# Mutating a minibinder against a phage HNH endonuclease

The target is an HNH endonuclease from unclassified Zobellviridae, possibly a single domain of it: MAVPKTRAGGTMTESAYRSFIKSGLRQKSRRWAPLYQALDDAYVGKKTNKATGRLAKHYECKHCKEYFPAKNVAVDHIHPVVRLSGFVSWDDVVDRLFVEKHMLQVLCTECHHCKTQAERKLARDMKKDEKLLLNFTDMDKDEQEAAINKVAAIIKQERAL

The starting design is a 63-residue minibinder: MLPDDLDEAVVAVLGKMFDRFLREEGLPPSPLKGKAKFFNPDGTPTPLFKEFAREYLGEDLDQ

This is the structural model for those sequences.
């Protein structure tokens, strides 16, 4: 059965509508100074780029602790902007998006990918498993972060074989 | 991608990072303030700011 398009004059599902708004908020967040503050805090100076053999400016990945040039890192929200258990409210999204630098981290491309996949996997699993949903929802932020990072580590290990 | 319209808070943070970039390249500190550190009078980014963006931010401003 098709999901109804009840928003924007029948052009968007509820999910598409939320994604449309979230993308605008995400674009505005690129002007959020703490993102640059978090990046700057991860700067470790010039290091030899292992791929090219040349000195380049490097940043420390919070997860793997290795050093990467700027093009190979991203600033990541430690806690998902939308809760993995589901959308709560736009106030909740705004509060989790525009955070101070200590709630942000710098991850290399691979660690960031693995964390994103872990978040997606947990969100999917919670839709199918009420016990998992309740357990995760009862965790505090630090416990939720640890749970996400544990799954991310498994994914990273599996990708490395 | 850097936004087209940088606000003062972002300019301040980027200015700190840019000043460090200049020191690391052995260049004198910029005598300019605010957005003038980064942009020509016509609004285009300076060559030095383009290099900074590539090296420190991973951004290519050559568009």
């Amino acid at each position: 059965m098709a999901v109804p398009k009840t928003r924007a004059g029948g052009t968007m599902t509820e999910s598409a509508y939320r994604s449309f708004i979230k993308s605008g908020l995400r674009q505005k967040s690129r002007r959020w100074a703490p993102l640059y503050q978090a990046l700057d805090d991860a700067y470790v100076g010039k290091k030899t780029n292992k791929a090219t053999g040349r000195l380049a400016k490097h940043y420390e990945c919070k997860h793997c602790k290795e050093y990467f040039p700027a093009k190979n890192v991203a600033v990541d929200h430690i806690h998902p902007v939308v809760r993995l258990s589901g959308f709560v409210s736009w106030d909740d999204v705004v509060d989790r998006l525009f955070v101070e630098k200590h709630m942000l981290q710098v991850l290399c491309t691979e660690c960031h990918h693995c964390k994103t996949q872990a978040e997606r996997k947990l969100a999917r699993d919670m839709k199918k498993d009420e016990k998992l949903l309740l357990n995760f929802t009862d965790m505090d932020k630090d416990e939720q972060e640890a749970a996400i990072n544990k799954v991310a580590a498994i994914i990273k290990q599996e990708r490395a074989l | 991608m850097l936004p087209d319209d940088l606000d003062e808070a972002v300019v301040a943070v980027l200015g700190k990072m840019f000043d460090r970039f200049l020191r690391e390249e052995g260049l004198p500190p910029s005598p300019l303030k605010g957005k003038a550190k980064f942009f020509n009078p016509d609004g285009t980014p300076t060559p030095l700011f383009k290099e900074f963006a590539r090296e420190y931010l991973g951004e290519d401003l050559d568009q």

The site on the target includes helical residues Arg31, Ala33, Tyr36, Gln37 and Asp40, Tyr43 in a loop, and strand residues Lys46, Lys57 and Tyr59. The binder faces it with two helices and nearby loops.

Every structure and outcome here is computed from a model of the interface, and none is measured. Each round mutates the binder and compares it with the baseline, the best design so far.

## Round 1: glutamate 24 to asparagine, arginine 54 to isoleucine

Problem: Is this variant predicted to be a stronger binder?

Solution: No, weaker. Glu24, in the binder's first helix, hydrogen-bonds to and rests against the target's Tyr43, while Arg54, in the second, only grazes the target's Ala70. Shorter asparagine may not reach the tyrosine, but the variant cannot be placed reliably, and either mutation could be responsible.

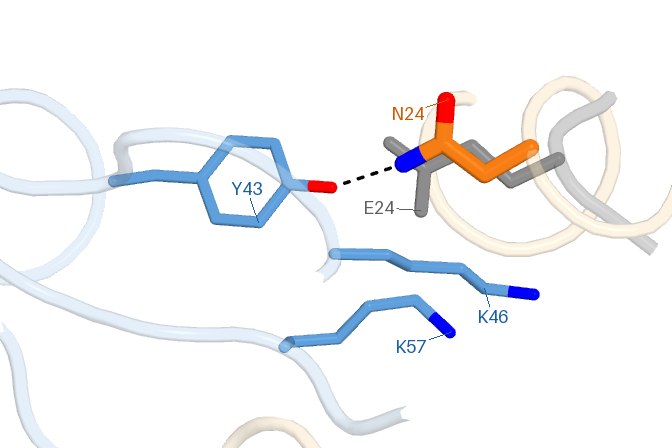
Glutamate 24 to asparagine near Tyr43, Lys46 and Lys57, with the old side chain gray, the new one orange and target residues blue. These views use one predicted model apiece and draw its polar contacts as dashes; the discussion ignores those that don't recur across predictions.

## Round 2: glutamate 24 to arginine

Problem: Good or bad for predicted binding?

Solution: Very bad, and the binding position becomes uncertain. Arginine cannot accept a hydrogen bond from the target's Tyr43 as glutamate can, and its positive charge probably sits poorly near the target's lysines.

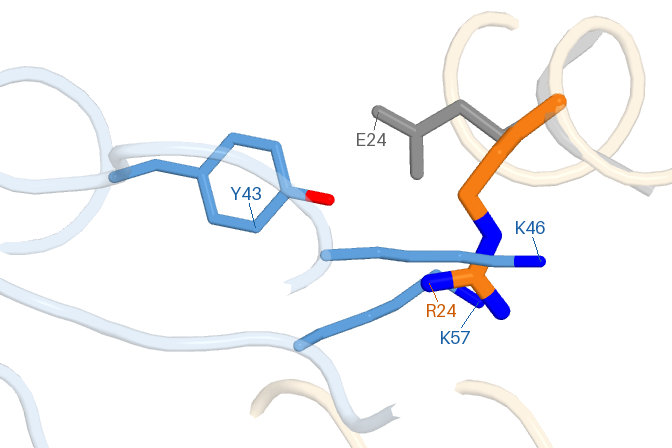
Glutamate 24 to arginine, overlaid on the baseline pose near target Tyr43, Lys46 and Lys57.

## Round 3: arginine 20 to leucine

Problem: Does this variant retain less predicted affinity than the baseline?

Solution: Yes, far less, with no dependable pose. From the first helix, Arg20 forms a salt bridge with the target's Asp40 and lies against its Tyr43. Leucine offers hydrophobic surface but no charge, which likely matters here.

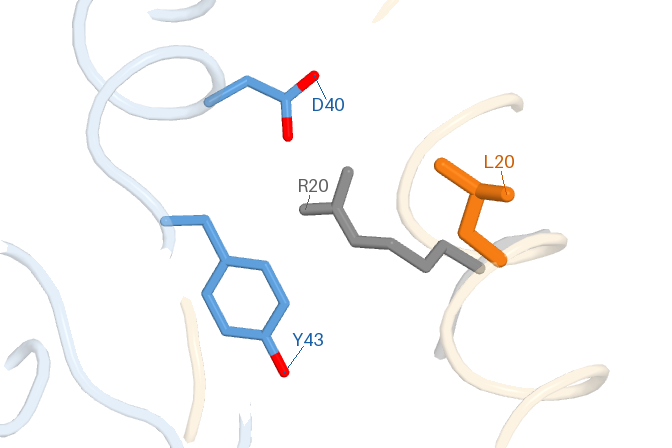
Arginine 20 to leucine, overlaid on the baseline pose near target Asp40 and Tyr43.

## Round 4: arginine 20 to glycine

Problem: Is this variant expected to hold the target as well as before?

Solution: No, less well. Glycine has no side chain to meet the target's Asp40 or Tyr43. The model cannot place it confidently, so the contacts don't explain why it suffers less than leucine.

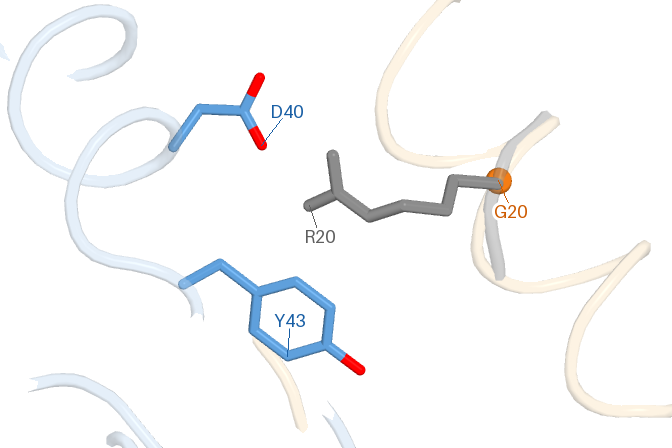
Arginine 20 to glycine, overlaid on the baseline pose near target Asp40 and Tyr43.

## Round 5: tyrosine 56 to isoleucine

Problem: What happens to predicted binding?

Solution: It rises sharply, and Ile56 joins the baseline. In the second helix, Tyr56 touches and hydrogen-bonds to the target's Tyr43. Isoleucine gives that up but keeps the contact with the target's Lys57 and the backbone hydrogen bond to its Tyr59.

The binder's Phe21 now also meets that lysine, while its Glu25 loses a salt bridge to the target's Lys46. The smaller side chain perhaps lets the surfaces settle together better.

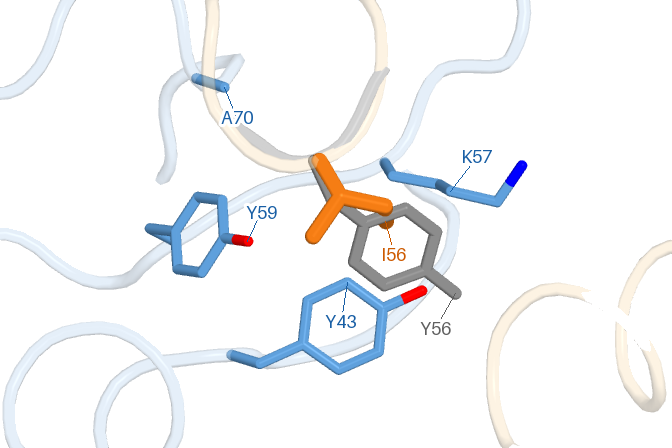
Tyrosine 56 to isoleucine beside target Tyr43, Lys57, Tyr59 and Ala70.

## Round 6: alanine 9 to isoleucine, glutamate 25 to lysine

Problem: Does the model make this a stronger binder?

Solution: No, much weaker, with no reliable placement. Both positions are in the first helix, where Ala9 brushes the target's Ala33 and Glu25 pairs with its Lys57. Added bulk may crowd the former, and reversed charge may repel the latter.

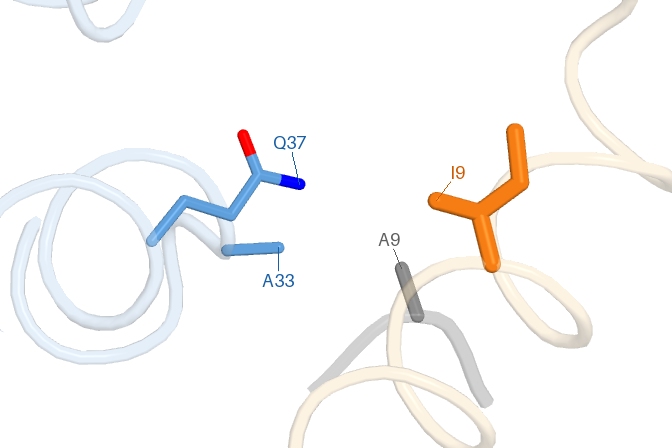
Alanine 9 to isoleucine, overlaid on the baseline pose near target Ala33 and Gln37.

## Round 7: arginine 20 to glutamine

Problem: Good or bad for computed binding?

Solution: Very bad, and the pose is unresolved. Glutamine can hydrogen-bond but cannot form a salt bridge with the target's Asp40. Alongside leucine and glycine, this suggests that arginine's charge and reach both matter.

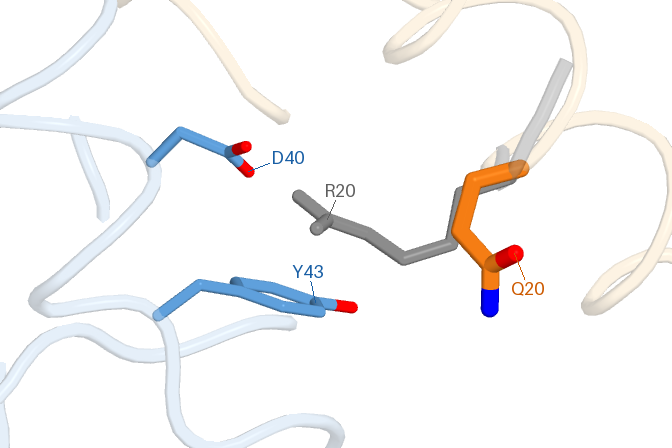
Arginine 20 to glutamine, overlaid on the baseline pose near target Asp40 and Tyr43.

## Round 8: aspartate 7 to glutamate, valine 13 to leucine

Problem: Is this variant predicted to retain less affinity?

Solution: Yes, far less. The binder's loop residue Asp7 only skims the target's Arg31, while Val13, in the first helix, nestles against the target's Tyr36 and Gln37. Leucine may be too large there, though the uncertain pose and paired mutation leave that open.

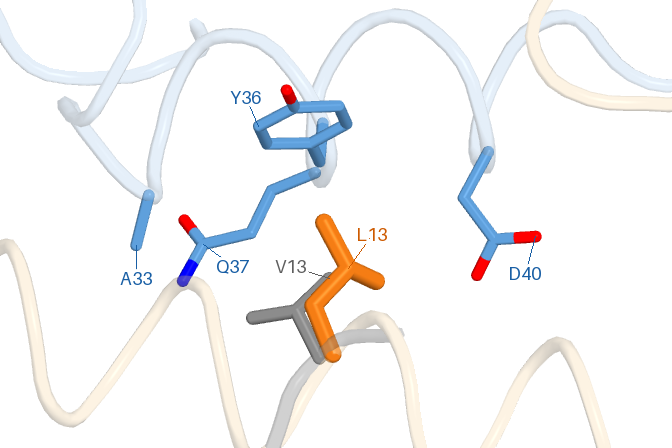
Valine 13 to leucine, overlaid on the baseline pose near target Ala33, Tyr36, Gln37 and Asp40.

## Round 9: leucine 2 to phenylalanine, leucine 57 to glutamine

Problem: Does the modelled variant hold on as well as before?

Solution: No, far less well, and its position is doubtful. Both binder leucines, one in the opening loop and one in the second helix, lean on the target's Tyr36. Extra bulk at one or polarity at the other could spoil that hydrophobic fit.

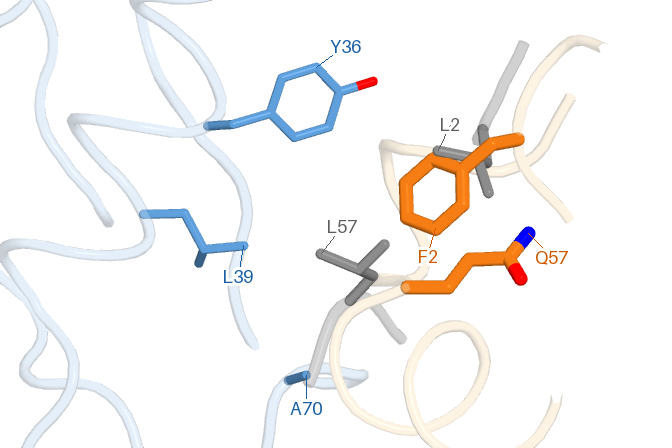
Leucine 57 to glutamine and leucine 2 to phenylalanine, with target Tyr36, Leu39 and Ala70.

## Round 10: phenylalanine 21 to aspartate, leucine 57 to phenylalanine

Problem: What happens to computed binding?

Solution: It falls steeply, without a trustworthy pose. Aspartate might seem to suit the target's Lys57, but it removes the first-helix ring resting against that residue. Phenylalanine may also fit the target's Tyr36 worse than leucine does.

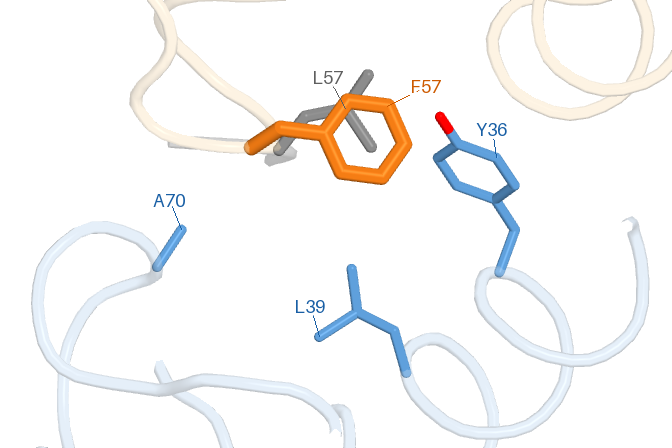
Leucine 57 to phenylalanine, overlaid on the baseline pose near target Tyr36, Leu39 and Ala70.

## Round 11: methionine 1 to asparagine, alanine 9 to leucine

Problem: Is a stronger binder predicted?

Solution: No, a much weaker one that cannot be placed with confidence. The binder's terminal Met1 and helical Ala9 only graze the target's Arg30 and Ala33, respectively, so contacts explain little. Position 9 may lack room, but that is not tested alone.

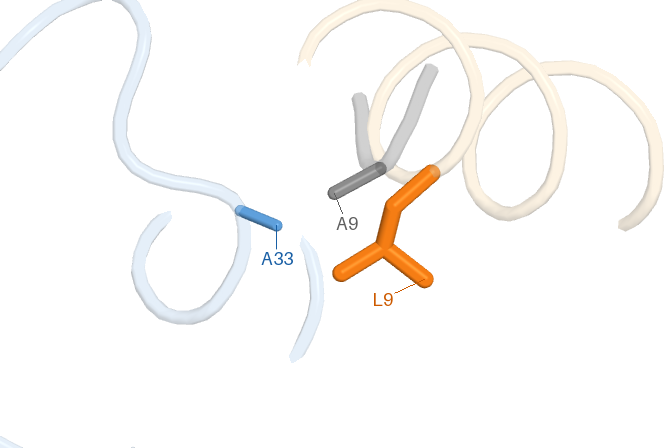
Alanine 9 to leucine, overlaid on the baseline pose near target Ala33.

## Round 12: leucine 57 to tyrosine

Problem: Good or bad for modelled binding?

Solution: Very bad, and no clear pose emerges. This time the binder's Leu57 changes alone. Together with the glutamine and phenylalanine variants, the result suggests that the space beside the target's Tyr36 suits a hydrophobic side chain of leucine's shape.

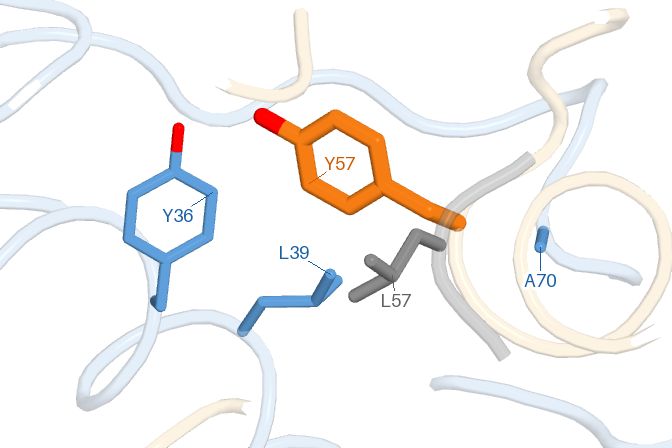
Leucine 57 to tyrosine beside target Tyr36, Leu39 and Ala70.

## Round 13: glutamate 8 to aspartate, valine 10 to threonine

Problem: Does this variant retain less computed affinity?

Solution: No, it holds far more, and both first-helix mutations enter the baseline. Val10 rests against the target's Arg31, Ala33 and Tyr36. Similarly shaped threonine stays against Ala33 and Tyr36, and its hydroxyl allows hydrogen bonds to the backbone of Arg31 and Ala33.

The binder's Met1 and Leu6 replace Pro3 against that arginine, and its Glu25 regains the target's Lys46. Position 8 makes no steady contact before or after, so threonine is the likelier cause, though it is not isolated.

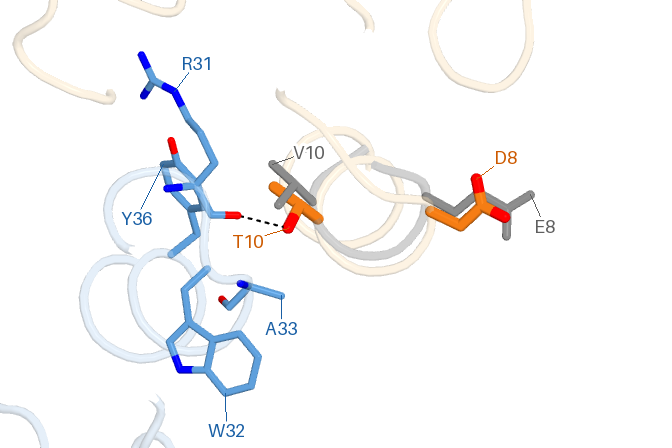
Valine 10 to threonine and glutamate 8 to aspartate, with target Arg31, Trp32, Ala33 and Tyr36.

## Round 14: arginine 54 to glutamine

Problem: Is this variant expected to hold on as well as before?

Solution: Yes, about as well, so the baseline keeps Arg54. Either side chain merely brushes the target's Ala70, suggesting that this charge contributes little.

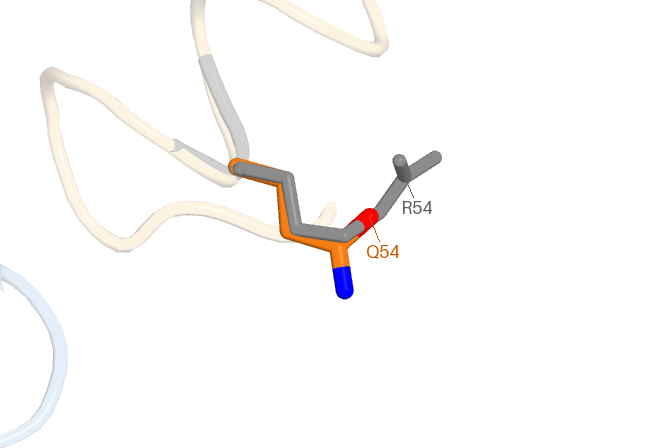
Arginine 54 to glutamine, with no target residue close enough to draw.

## Round 15: glutamate 55 to asparagine, glutamate 59 to aspartate

Problem: What happens to predicted binding?

Solution: It drops sharply. In the second helix, Glu55 forms a salt bridge with the target's Lys57, whereas neutral asparagine only skims that lysine and Ala70. In the following loop, Asp59 preserves glutamate's bridge to the target's Arg31. The lost charge at 55 is the likelier cause, even though the binder's Glu24 now pairs with the target's Lys57.

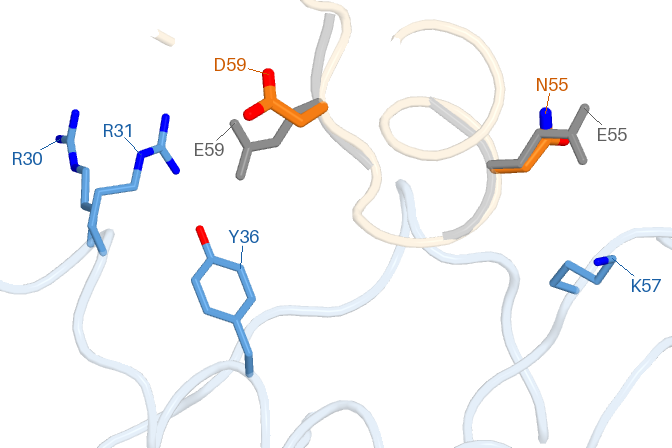
Glutamate 59 to aspartate and glutamate 55 to asparagine, with target Arg30, Arg31, Tyr36 and Lys57.

## Round 16: alanine 9 to methionine, methionine 17 to tyrosine

Problem: Is this variant computed to be a stronger binder?

Solution: No, far weaker, with its placement in doubt. The first helix's flexible Met17 lies against the target's Tyr36 and Asp40, where a rigid ring may not fit. Enlarging the binder's Ala9 could also crowd the target's Ala33.

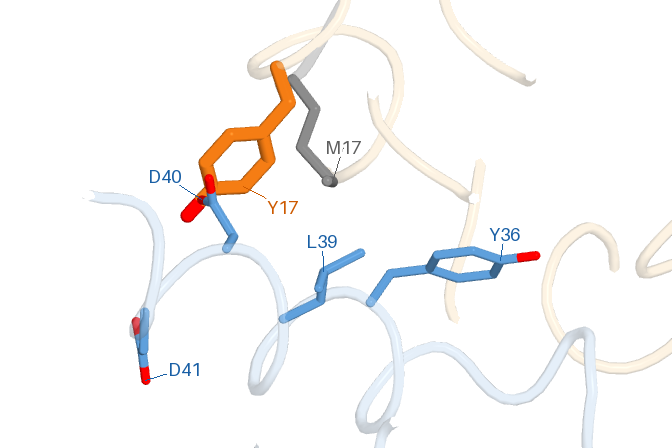
Methionine 17 to tyrosine, overlaid on the baseline pose near target Tyr36, Leu39, Asp40 and Asp41.

## Round 17: arginine 20 to isoleucine, glutamate 25 to lysine

Problem: Good or bad for predicted binding?

Solution: Very bad, and the complex is poorly defined. Isoleucine cannot replace the salt bridge to the target's Asp40, and lysine puts positive charge where Glu25 pairs with the target's Lys46 and Lys57. Both plausibly hurt.

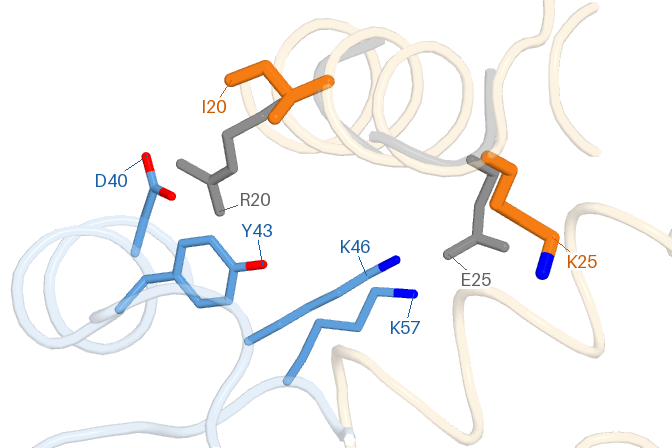
Arginine 20 to isoleucine and glutamate 25 to lysine, overlaid on the baseline pose near target Asp40, Tyr43, Lys46 and Lys57.

## Round 18: valine 13 to tryptophan, leucine 57 to glutamine

Problem: Does this variant retain less modelled affinity?

Solution: Yes, much less, with no settled pose. Both original residues touch the target's Tyr36, and Val13 also meets its Gln37. Tryptophan may overfill valine's space, while glutamine makes a hydrophobic contact polar.

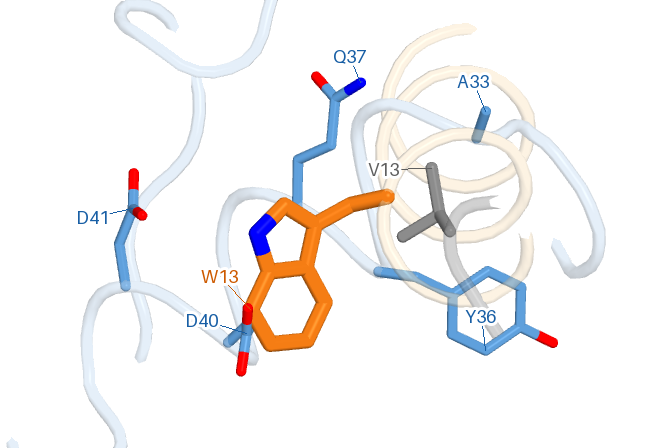
Valine 13 to tryptophan, overlaid on the baseline pose near target Ala33, Tyr36, Gln37, Asp40 and Asp41.

## Round 19: aspartate 5 to tyrosine, leucine 6 to glutamate

Problem: Is this variant predicted to hold on as well as before?

Solution: No, far less well. In the opening loop, Asp5 grazes the target's Lys28 and Arg31, and Leu6 lies against that arginine. Neither replacement makes steady contact.

The binder's Asp4 now touches the arginine, but its Met1 and Glu59 let go, and its Thr10 loses the hydrogen bond to the target's Ala33. The loop appears to rearrange at its neighbours' expense.

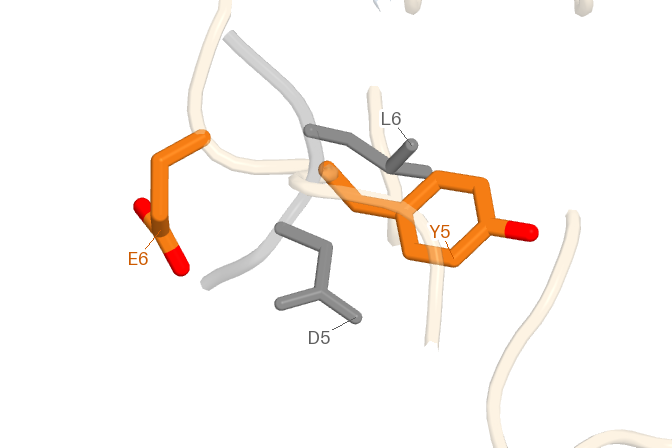
Aspartate 5 to tyrosine and leucine 6 to glutamate, with the old binder overlaid on the new pose and no target residue close enough to draw.

## The final design

The best design, from round 13, carries Asp8, Thr10 and Ile56: MLPDDLDDATVAVLGKMFDRFLREEGLPPSPLKGKAKFFNPDGTPTPLFKEFAREILGEDLDQ

It is predicted to bind far better than the start, with a confidently modelled interface.

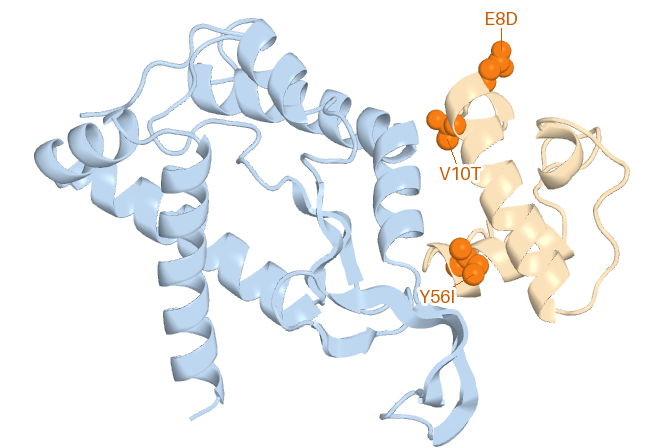
The final complex, with the target pale blue, the binder pale orange and the changed side chains as orange spheres.

## What this target wants

Around the target's Tyr36, the predictions favor modestly sized hydrophobic side chains: the binder's Val13, Leu14, Met17 and Leu57. Beside them, Thr10 adds a small hydrogen-bonding group for the target's backbone. Ile56 is preferred to tyrosine near the target's Lys57, which the binder's Phe21 also covers.

They also favor matched charges. The binder's Arg20 and Lys16 meet the target's Asp40, Glu25 and Glu55 serve the target's lysines, and Glu24 hydrogen-bonds to its Tyr43. The target's Arg31 takes an acid at binder position 59 and hydrophobic contact from Met1 and Leu6.

The predictions argue against replacing the binder's Arg20, putting arginine at 24 or putting tyrosine at 57. Less certainly, since these come only from paired mutations, they discourage bulk at 9, 13 and 17, lysine at 25, a neutral residue at 55, and changes at 5 and 6.